Mutating a minibinder against a DUF6193 family protein

The target is a DUF6193 family natural product biosynthesis protein from Streptomycetaceae: MSDPLSQAWDFQLRAAADQDEYCRVPGRSWIPPILEDLVLAARNTPLSRYYPFTSHASLRFSTGPRWWLGDGEVLAHAIALVPEGHYLVHTQASPDRPPTVELETASAEEALARLAELASSSS

The starting binder has 85 residues: SRRKEIRFAYLDRLQALLKKSLEQLRAAKSPEERAKVRKSFAKQVDEIADAAAEEAPDDPAFVEQIYQRQFSPDLQPLLEILSAR

This is the structural model for those sequences.
Amino acid sequence: MSDPLSQAWDFQLRAAADQDEYCRVPGRSWIPPILEDLVLAARNTPLSRYYPFTSHASLRFSTGPRWWLGDGEVLAHAIALVPEGHYLVHTQASPDRPPTVELETASAEEALARLAELASSSS
Amino acid sequence: SRRKEIRFAYLDRLQALLKKSLEQLRAAKSPEERAKVRKSFAKQVDEIADAAAEEAPDDPAFVEQIYQRQFSPDLQPLLEILSAR
Repeated sequence: MSDPLSQAWDFQLRAAADQDEYCRVPGRSWIPPILEDLVLAARNTPLSRYYPFTSHASLRFSTGPRWWLGDGEVLAHAIALVPEGHYLVHTQASPDRPPTVELETASAEEALARLAELASSSS
Repeated sequence: SRRKEIRFAYLDRLQALLKKSLEQLRAAKSPEERAKVRKSFAKQVDEIADAAAEEAPDDPAFVEQIYQRQFSPDLQPLLEILSAR
């Protein structure tokens, strides 16, 4: 039996690949098909200790496997995919406040390093 | 396959909603108008999620993705960021 964290990463890699396949169909989506590469890269960072999930044009993380059922909390920091093919690191400290852009970059490695930095200082 | 067709149809509906909501946010002239767009968006995400979950009851992986998207806060902040660009 593989552990729940490893299962969550395997699941989200498959989900990202499915979305990238969808996004590669001409005219179907403005979202660039770069999500699987981002999730693969994230698994090789300190973010690998969190439960990943992909939501439309974003990669997000939680401290538990089923945060929508109260098992864990979603981190305030996320990486969004933008139409230019860039990664946009952003933070929303509370739902009542507007999000802030922390970094926009063409580099998945740079975006993930920034996110890991933010997640570390929040804990 | 039929599972892929169902997943793509769901994504088509979400993509259409995202595009419409971005246009509405860019056209909004007040915080009140933007709040109405966000509320309508959230309601329509719920409707799309309910319909998709009903169509694919034997695909637990897909249902899990629907819940993650339905309850995720990421769409609202993403819409706010993209509409300002």

The binder's first helix lies against the target's Glu21, Tyr22 and Arg28. Its third helix and following loop meet Phe11, Trp67 and Trp68, and its fourth crosses a surface including His56, Ser58 and Arg60. Every structure and binding outcome here is computed, not measured. Mutations are always in the binder, and the parent is the best design so far.

1. With phenylalanine in place of Tyr67 and tryptophan in place of Phe71, the predicted interaction is badly undermined. The parent's Phe71 rests on target Trp67 and Trp68, while its Tyr67 only grazes Trp68. A larger ring may fit poorly, but no reliable pose emerges to show it.

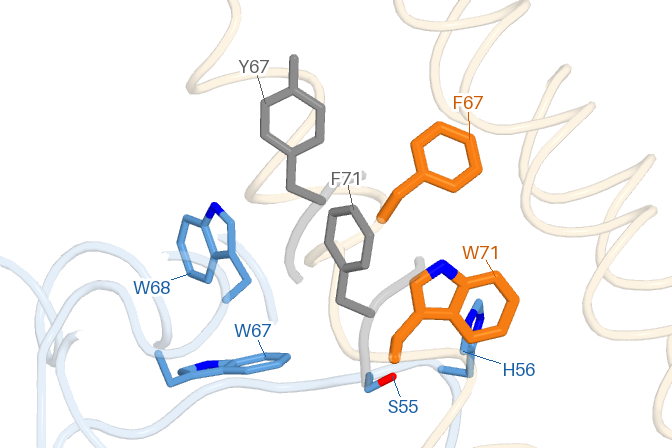
Trp71 and Phe67 overlaid on the parent's pose near target Trp67 and Trp68, with old side chains gray, new ones orange and target residues blue. Throughout, dashed lines are the polar contacts of just the one model drawn; the description keeps to bonds found in a majority of the models.

2. Arginine in place of Lys4, isoleucine in place of Leu11 and threonine in place of Leu82 are predicted to reduce affinity sharply. The original residues contact target Glu21, Tyr22 and Trp30, respectively. Arginine keeps the charge, but the variant's placement is too uncertain to say what is lost.

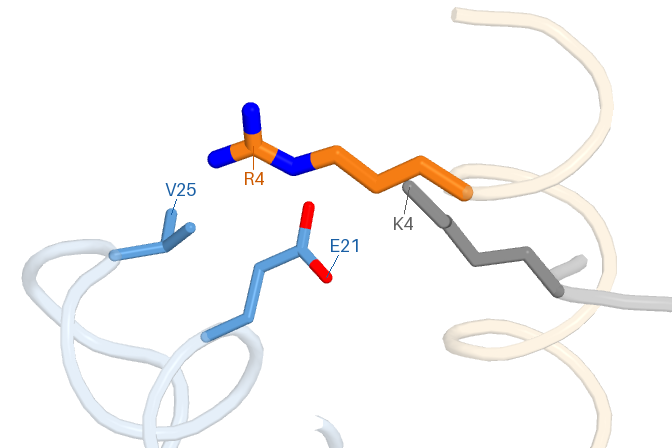
Arginine in place of Lys4, beside target Glu21 and Val25.

3. If alanine replaces both Lys4 and Glu64, and isoleucine replaces Phe71, the binder is expected to bind much worse. The mutations remove the charge that pairs with target Glu21 and shrink two side chains lying on Trp68. Again there is no dependable pose.

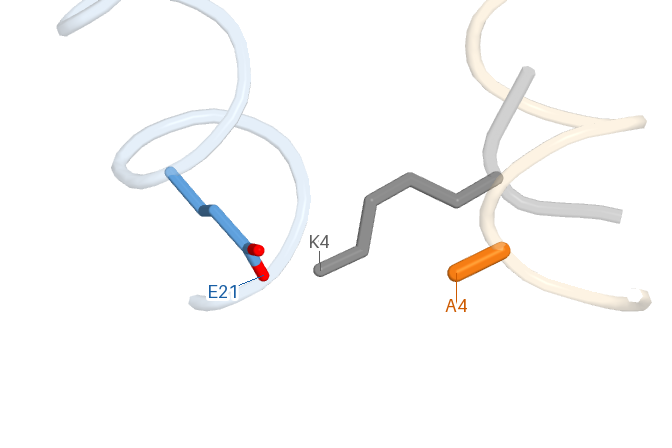
Alanine in place of Lys4, beside target Glu21.

4. The variant with leucine in place of Phe8 and aspartate in place of Glu64 is predicted to bind far less tightly. Phe8 spans target Glu21, Tyr22 and Arg28, and Glu64 reaches Trp68. Smaller side chains may fall short, though the new contacts remain unresolved.

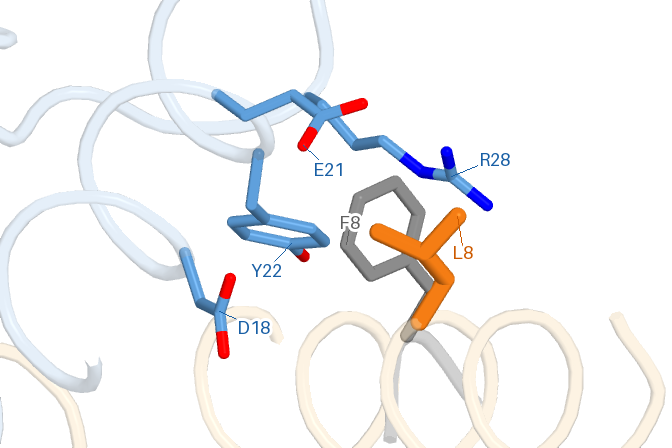
Leu8 overlaid on the parent's pose near target Glu21, Tyr22 and Arg28.

5. With leucine in place of Phe8, Arg69 and Phe71, modelled binding deteriorates steeply. Two interface rings go, as does the group that hydrogen-bonds to target Gln19. Without a credible pose, these losses cannot be weighed separately.

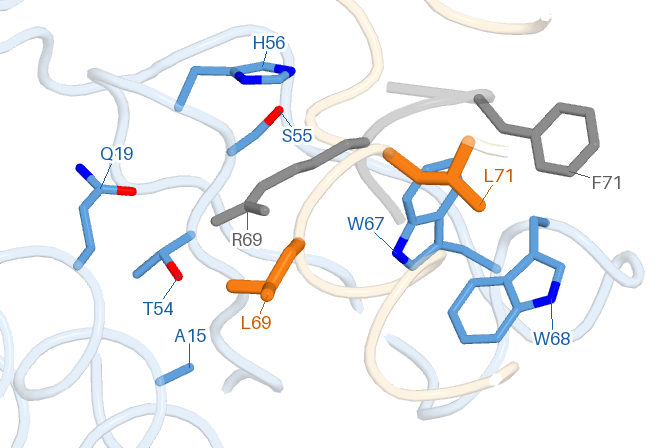
Leu69 and Leu71 overlaid on the parent's pose near target Gln19, Trp67 and Trp68.

6. Tryptophan in place of Leu11 and methionine in place of Asp12 give a severely impaired binder in the prediction. Both original residues engage target Tyr22, and Asp12 forms a salt bridge with Arg28 that methionine cannot make. The variant has no trustworthy pose.

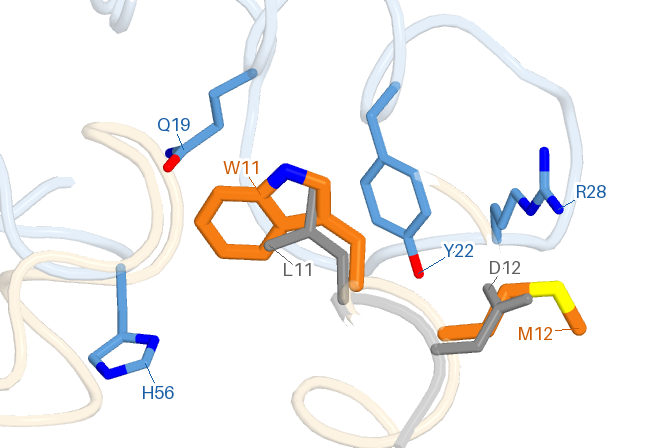
Trp11 and Met12 overlaid on the parent's pose near target Tyr22 and Arg28.

7. With tyrosine in place of Phe8, serine in place of Asp74 and arginine in place of Glu80, the computed interaction is greatly weakened. In the parent, these positions touch the target around Tyr22, Arg60 and Pro99, respectively. The model cannot settle the variant's position, leaving the cause open.

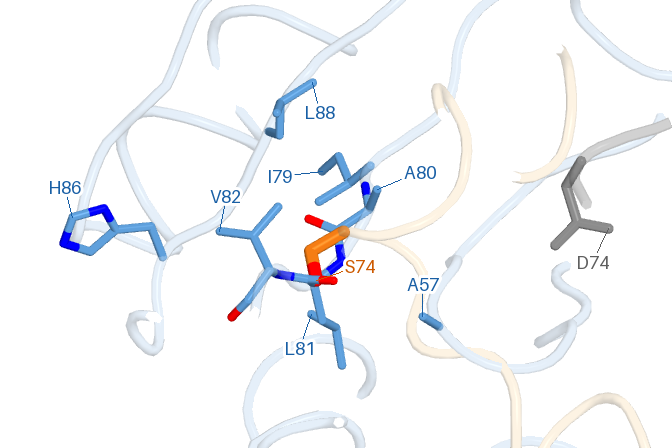
Ser74 overlaid on the parent's pose, with target Ala57, Ala80, Val82 and Leu88.

8. Leucine in place of Phe8, with glycine in place of Ala61 and Glu80, is predicted to lower affinity greatly. Ala61 lies against target Phe11, and Glu80 against Pro99. Glycine removes those side chains and may loosen the helices, but no firm pose supports this.

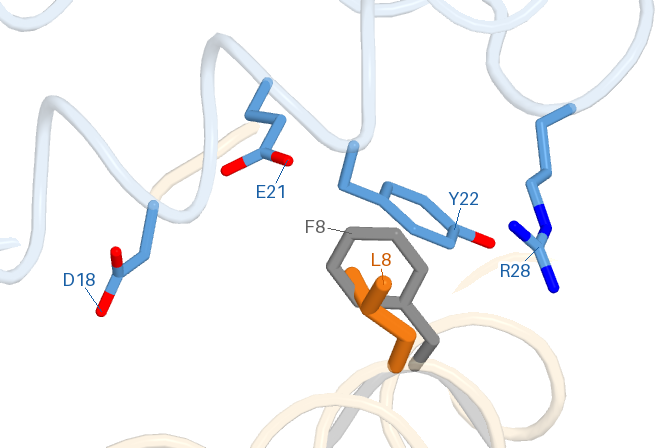
Leu8 overlaid on the parent's pose near target Asp18, Glu21, Tyr22 and Arg28.

9. If phenylalanine replaces Leu11, tyrosine replaces Phe41 and glutamate replaces Gln76, the binder is expected to bind much better. The new ring at 11 covers target Asp18 as well as Tyr22. Positions 41 and 76 had no persistent contact; now the Tyr41 hydroxyl hydrogen-bonds to target His56, and Glu76 touches Asp96. The binder shifts, pairing its Arg7 with Glu21 while its Ile81 leaves His90 and Pro99. Broader packing and the new polar contacts plausibly help, though no mutation can be credited alone. This variant becomes the parent.

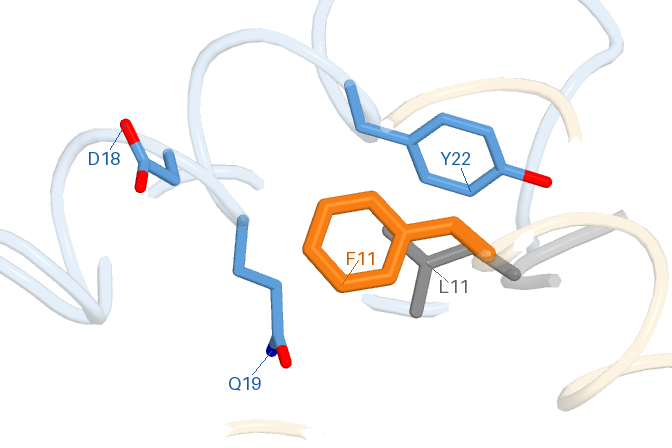
Phenylalanine in place of Leu11, beside target Asp18, Gln19 and Tyr22.

10. The variant with glutamate in place of Arg7 and phenylalanine in place of Arg38 is predicted to bind far less tightly. Position 7 trades its salt bridge with target Glu21 for a negative charge near Asp18, which is probably repulsive. Phe38 also gives up the arginine's contacts with target Pro95 and Asp96.

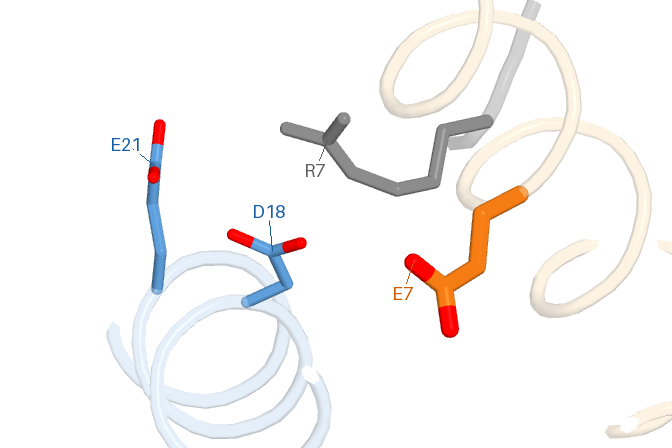
Glutamate in place of Arg7, beside target Asp18 and Glu21.

11. With lysine in place of Arg7, leucine in place of Phe11 and methionine in place of Leu82, modelled binding falls steeply. Lys7 pairs with target Asp18 instead of Glu21, Leu11 keeps only Tyr22, and Met82 stays on Trp30. Keeping the positive charge is not enough here, perhaps because the first helix covers less surface.

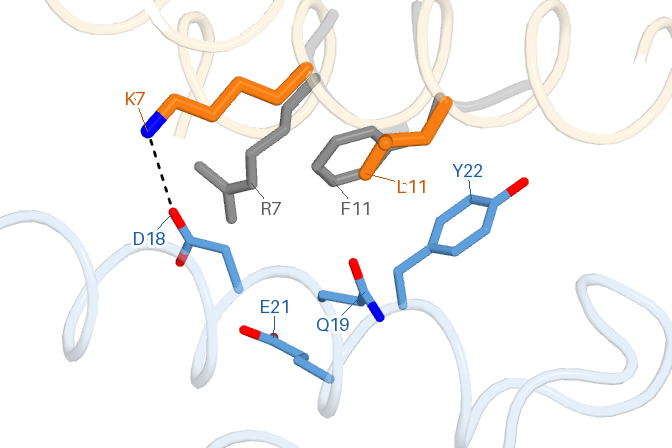
Leu11 and Lys7 beside target Asp18, Glu21 and Tyr22.

12. Tryptophan in place of Phe11, asparagine in place of Gln65 and tyrosine in place of Ile81 yield a much poorer predicted binder. Trp11 adds target Gln19, and Tyr81 packs against Leu88, His90, Pro99 and Val101, where isoleucine made only glancing contact. The shorter Asn65, however, loses the hydrogen bond to target Asp18 and the close packing on Phe11 and Ala15. Added bulk apparently does not compensate.

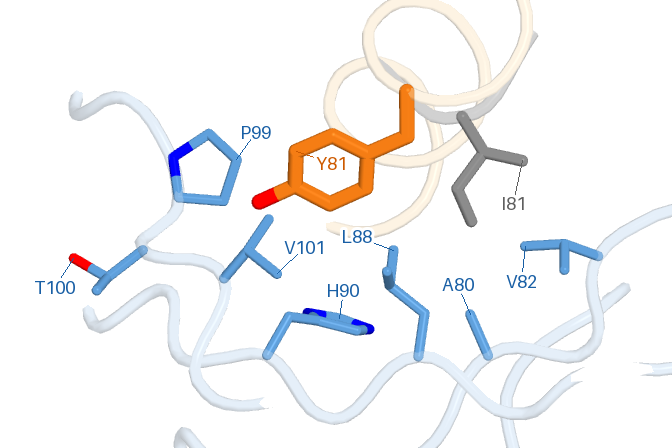
Tyrosine in place of Ile81, beside target Leu88, His90, Pro99 and Val101.

13. With glycine in place of Glu64 and leucine in place of Glu76, the predicted interaction is strongly undermined. Glu64 packs against target Phe11 and Trp68 and forms a salt bridge with Arg66, whereas glycine merely brushes Phe11. Leu76 loses touch with target Asp96. Either loss could matter.

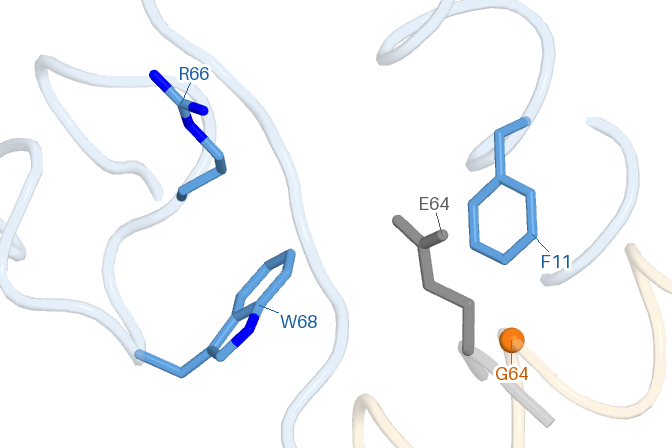
Glycine in place of Glu64, beside target Phe11, Arg66 and Trp68.

14. Valine in place of Phe8 and glutamine in place of Arg69 are predicted to reduce affinity. Valine keeps target Tyr22 and Arg28 but misses Glu21 and Val25. Gln69 exchanges a hydrogen bond to target Gln19 for bonds to His56 and the Thr54 backbone. The binder's Arg7 and Asp12 lose their salt bridges, suggesting a less well seated first helix.

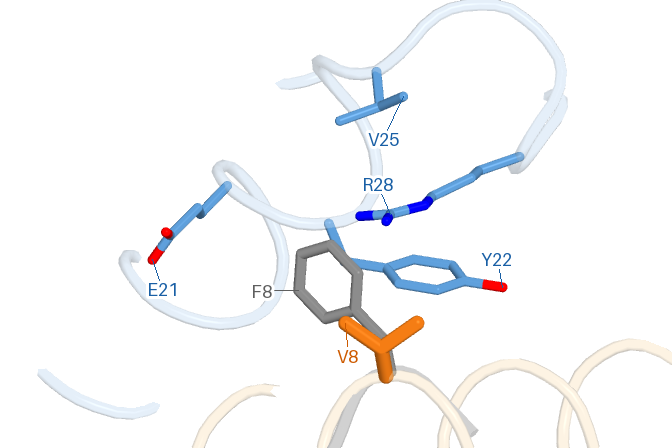
Valine in place of Phe8, beside target Glu21, Tyr22, Val25 and Arg28.

15. If asparagine replaces both Asp12 and Gln68, the binder is expected to bind much worse. Asn68 keeps target Phe53 and Trp68 and adds a hydrogen bond to Trp67. Asn12 still bonds to Tyr22 but, being neutral, loses the Arg28 salt bridge. The binder shifts and its Lys4 and Arg7 lose contacts with Glu21, so weaker charge pairing is a likely contributor.

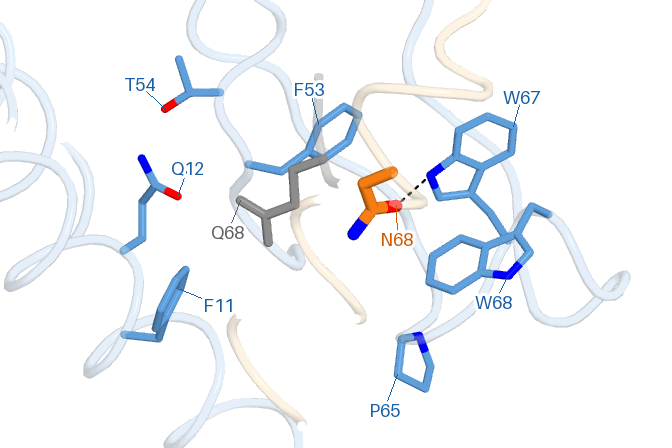
Asparagine in place of Gln68, beside target Phe53, Trp67 and Trp68.

16. The variant with tyrosine in place of Phe71 and asparagine in place of Asp74 is predicted to bind more tightly. Tyr71 keeps the ring's contacts with target Phe53, Arg60, Trp67 and Val74. Position 74 gives up its salt bridge with Arg60, but the amide hydrogen-bonds to that arginine, Ser58 and the Ser55 backbone. Able to both donate and accept, it may suit this polar patch better, though the two mutations are not separated. The binder's Gln70 also gains Trp67 and Trp68. This variant becomes the parent.

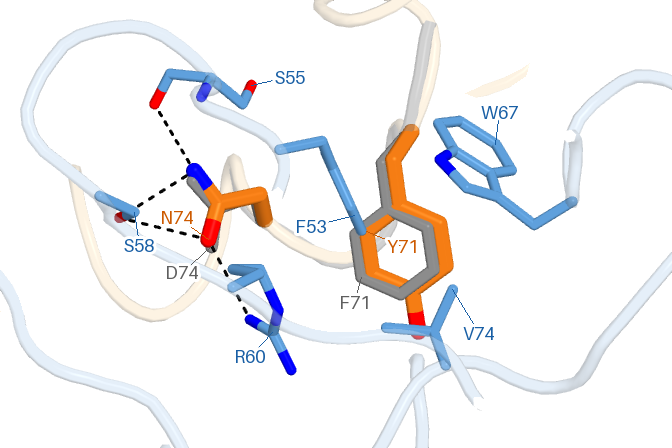
Tyr71 and Asn74 beside target Phe53, Ser55, Ser58, Arg60 and Trp67.

17. With lysine in place of Phe8 and aspartate in place of Glu76, modelled binding deteriorates sharply. Lysine abandons the ring's packing on target Glu21, Tyr22 and Val25 and brings a positive charge close to Arg28, probably unfavorably. The binder shifts, and position 76, which had only skimmed the loop around target Asp96, now meets His56.

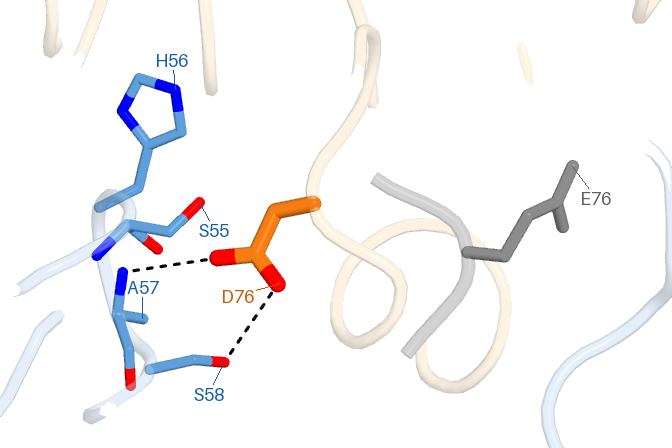
Aspartate in place of Glu76 near target His56, with the parent overlaid on the new pose.

The best design is variant 16, which carries Phe11, Tyr41, Tyr71, Asn74 and Glu76. It is predicted to bind far better than the start, with a confidently modelled interface: SRRKEIRFAYFDRLQALLKKSLEQLRAAKSPEERAKVRKSYAKQVDEIADAAAEEAPDDPAFVEQIYQRQYSPNLEPLLEILSAR

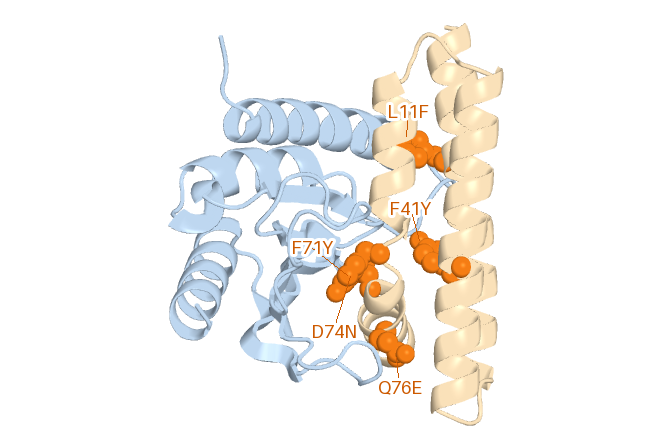
The final complex, with the target pale blue, the binder pale orange and the changed side chains as orange spheres.

Every variant combines mutations, so preferences at single positions are inferences. On the binder's first helix, the predictions favor phenylalanines at 8 and 11 around target Tyr22, flanked by complementary charges: Lys4 and Arg7 facing Glu21, and Asp12 facing Arg28. Further along the binder, they favor Tyr41 bonding to target His56, the long Glu64 and Gln65 reaching target Phe11, Tyr71 against Phe53 and Trp67, and Asn74 among Ser55, Ser58 and Arg60. Glu76 belongs to the best design, but its contact is marginal.

The predictions argue against replacing the binder's Phe8, shortening its residues 64 and 65, neutralizing its Asp12, or putting like charges beside target Asp18 and Arg28. Size alone is no guide, since variants with tryptophan at binder position 11 or 71 fare poorly, as do those with aliphatic replacements there.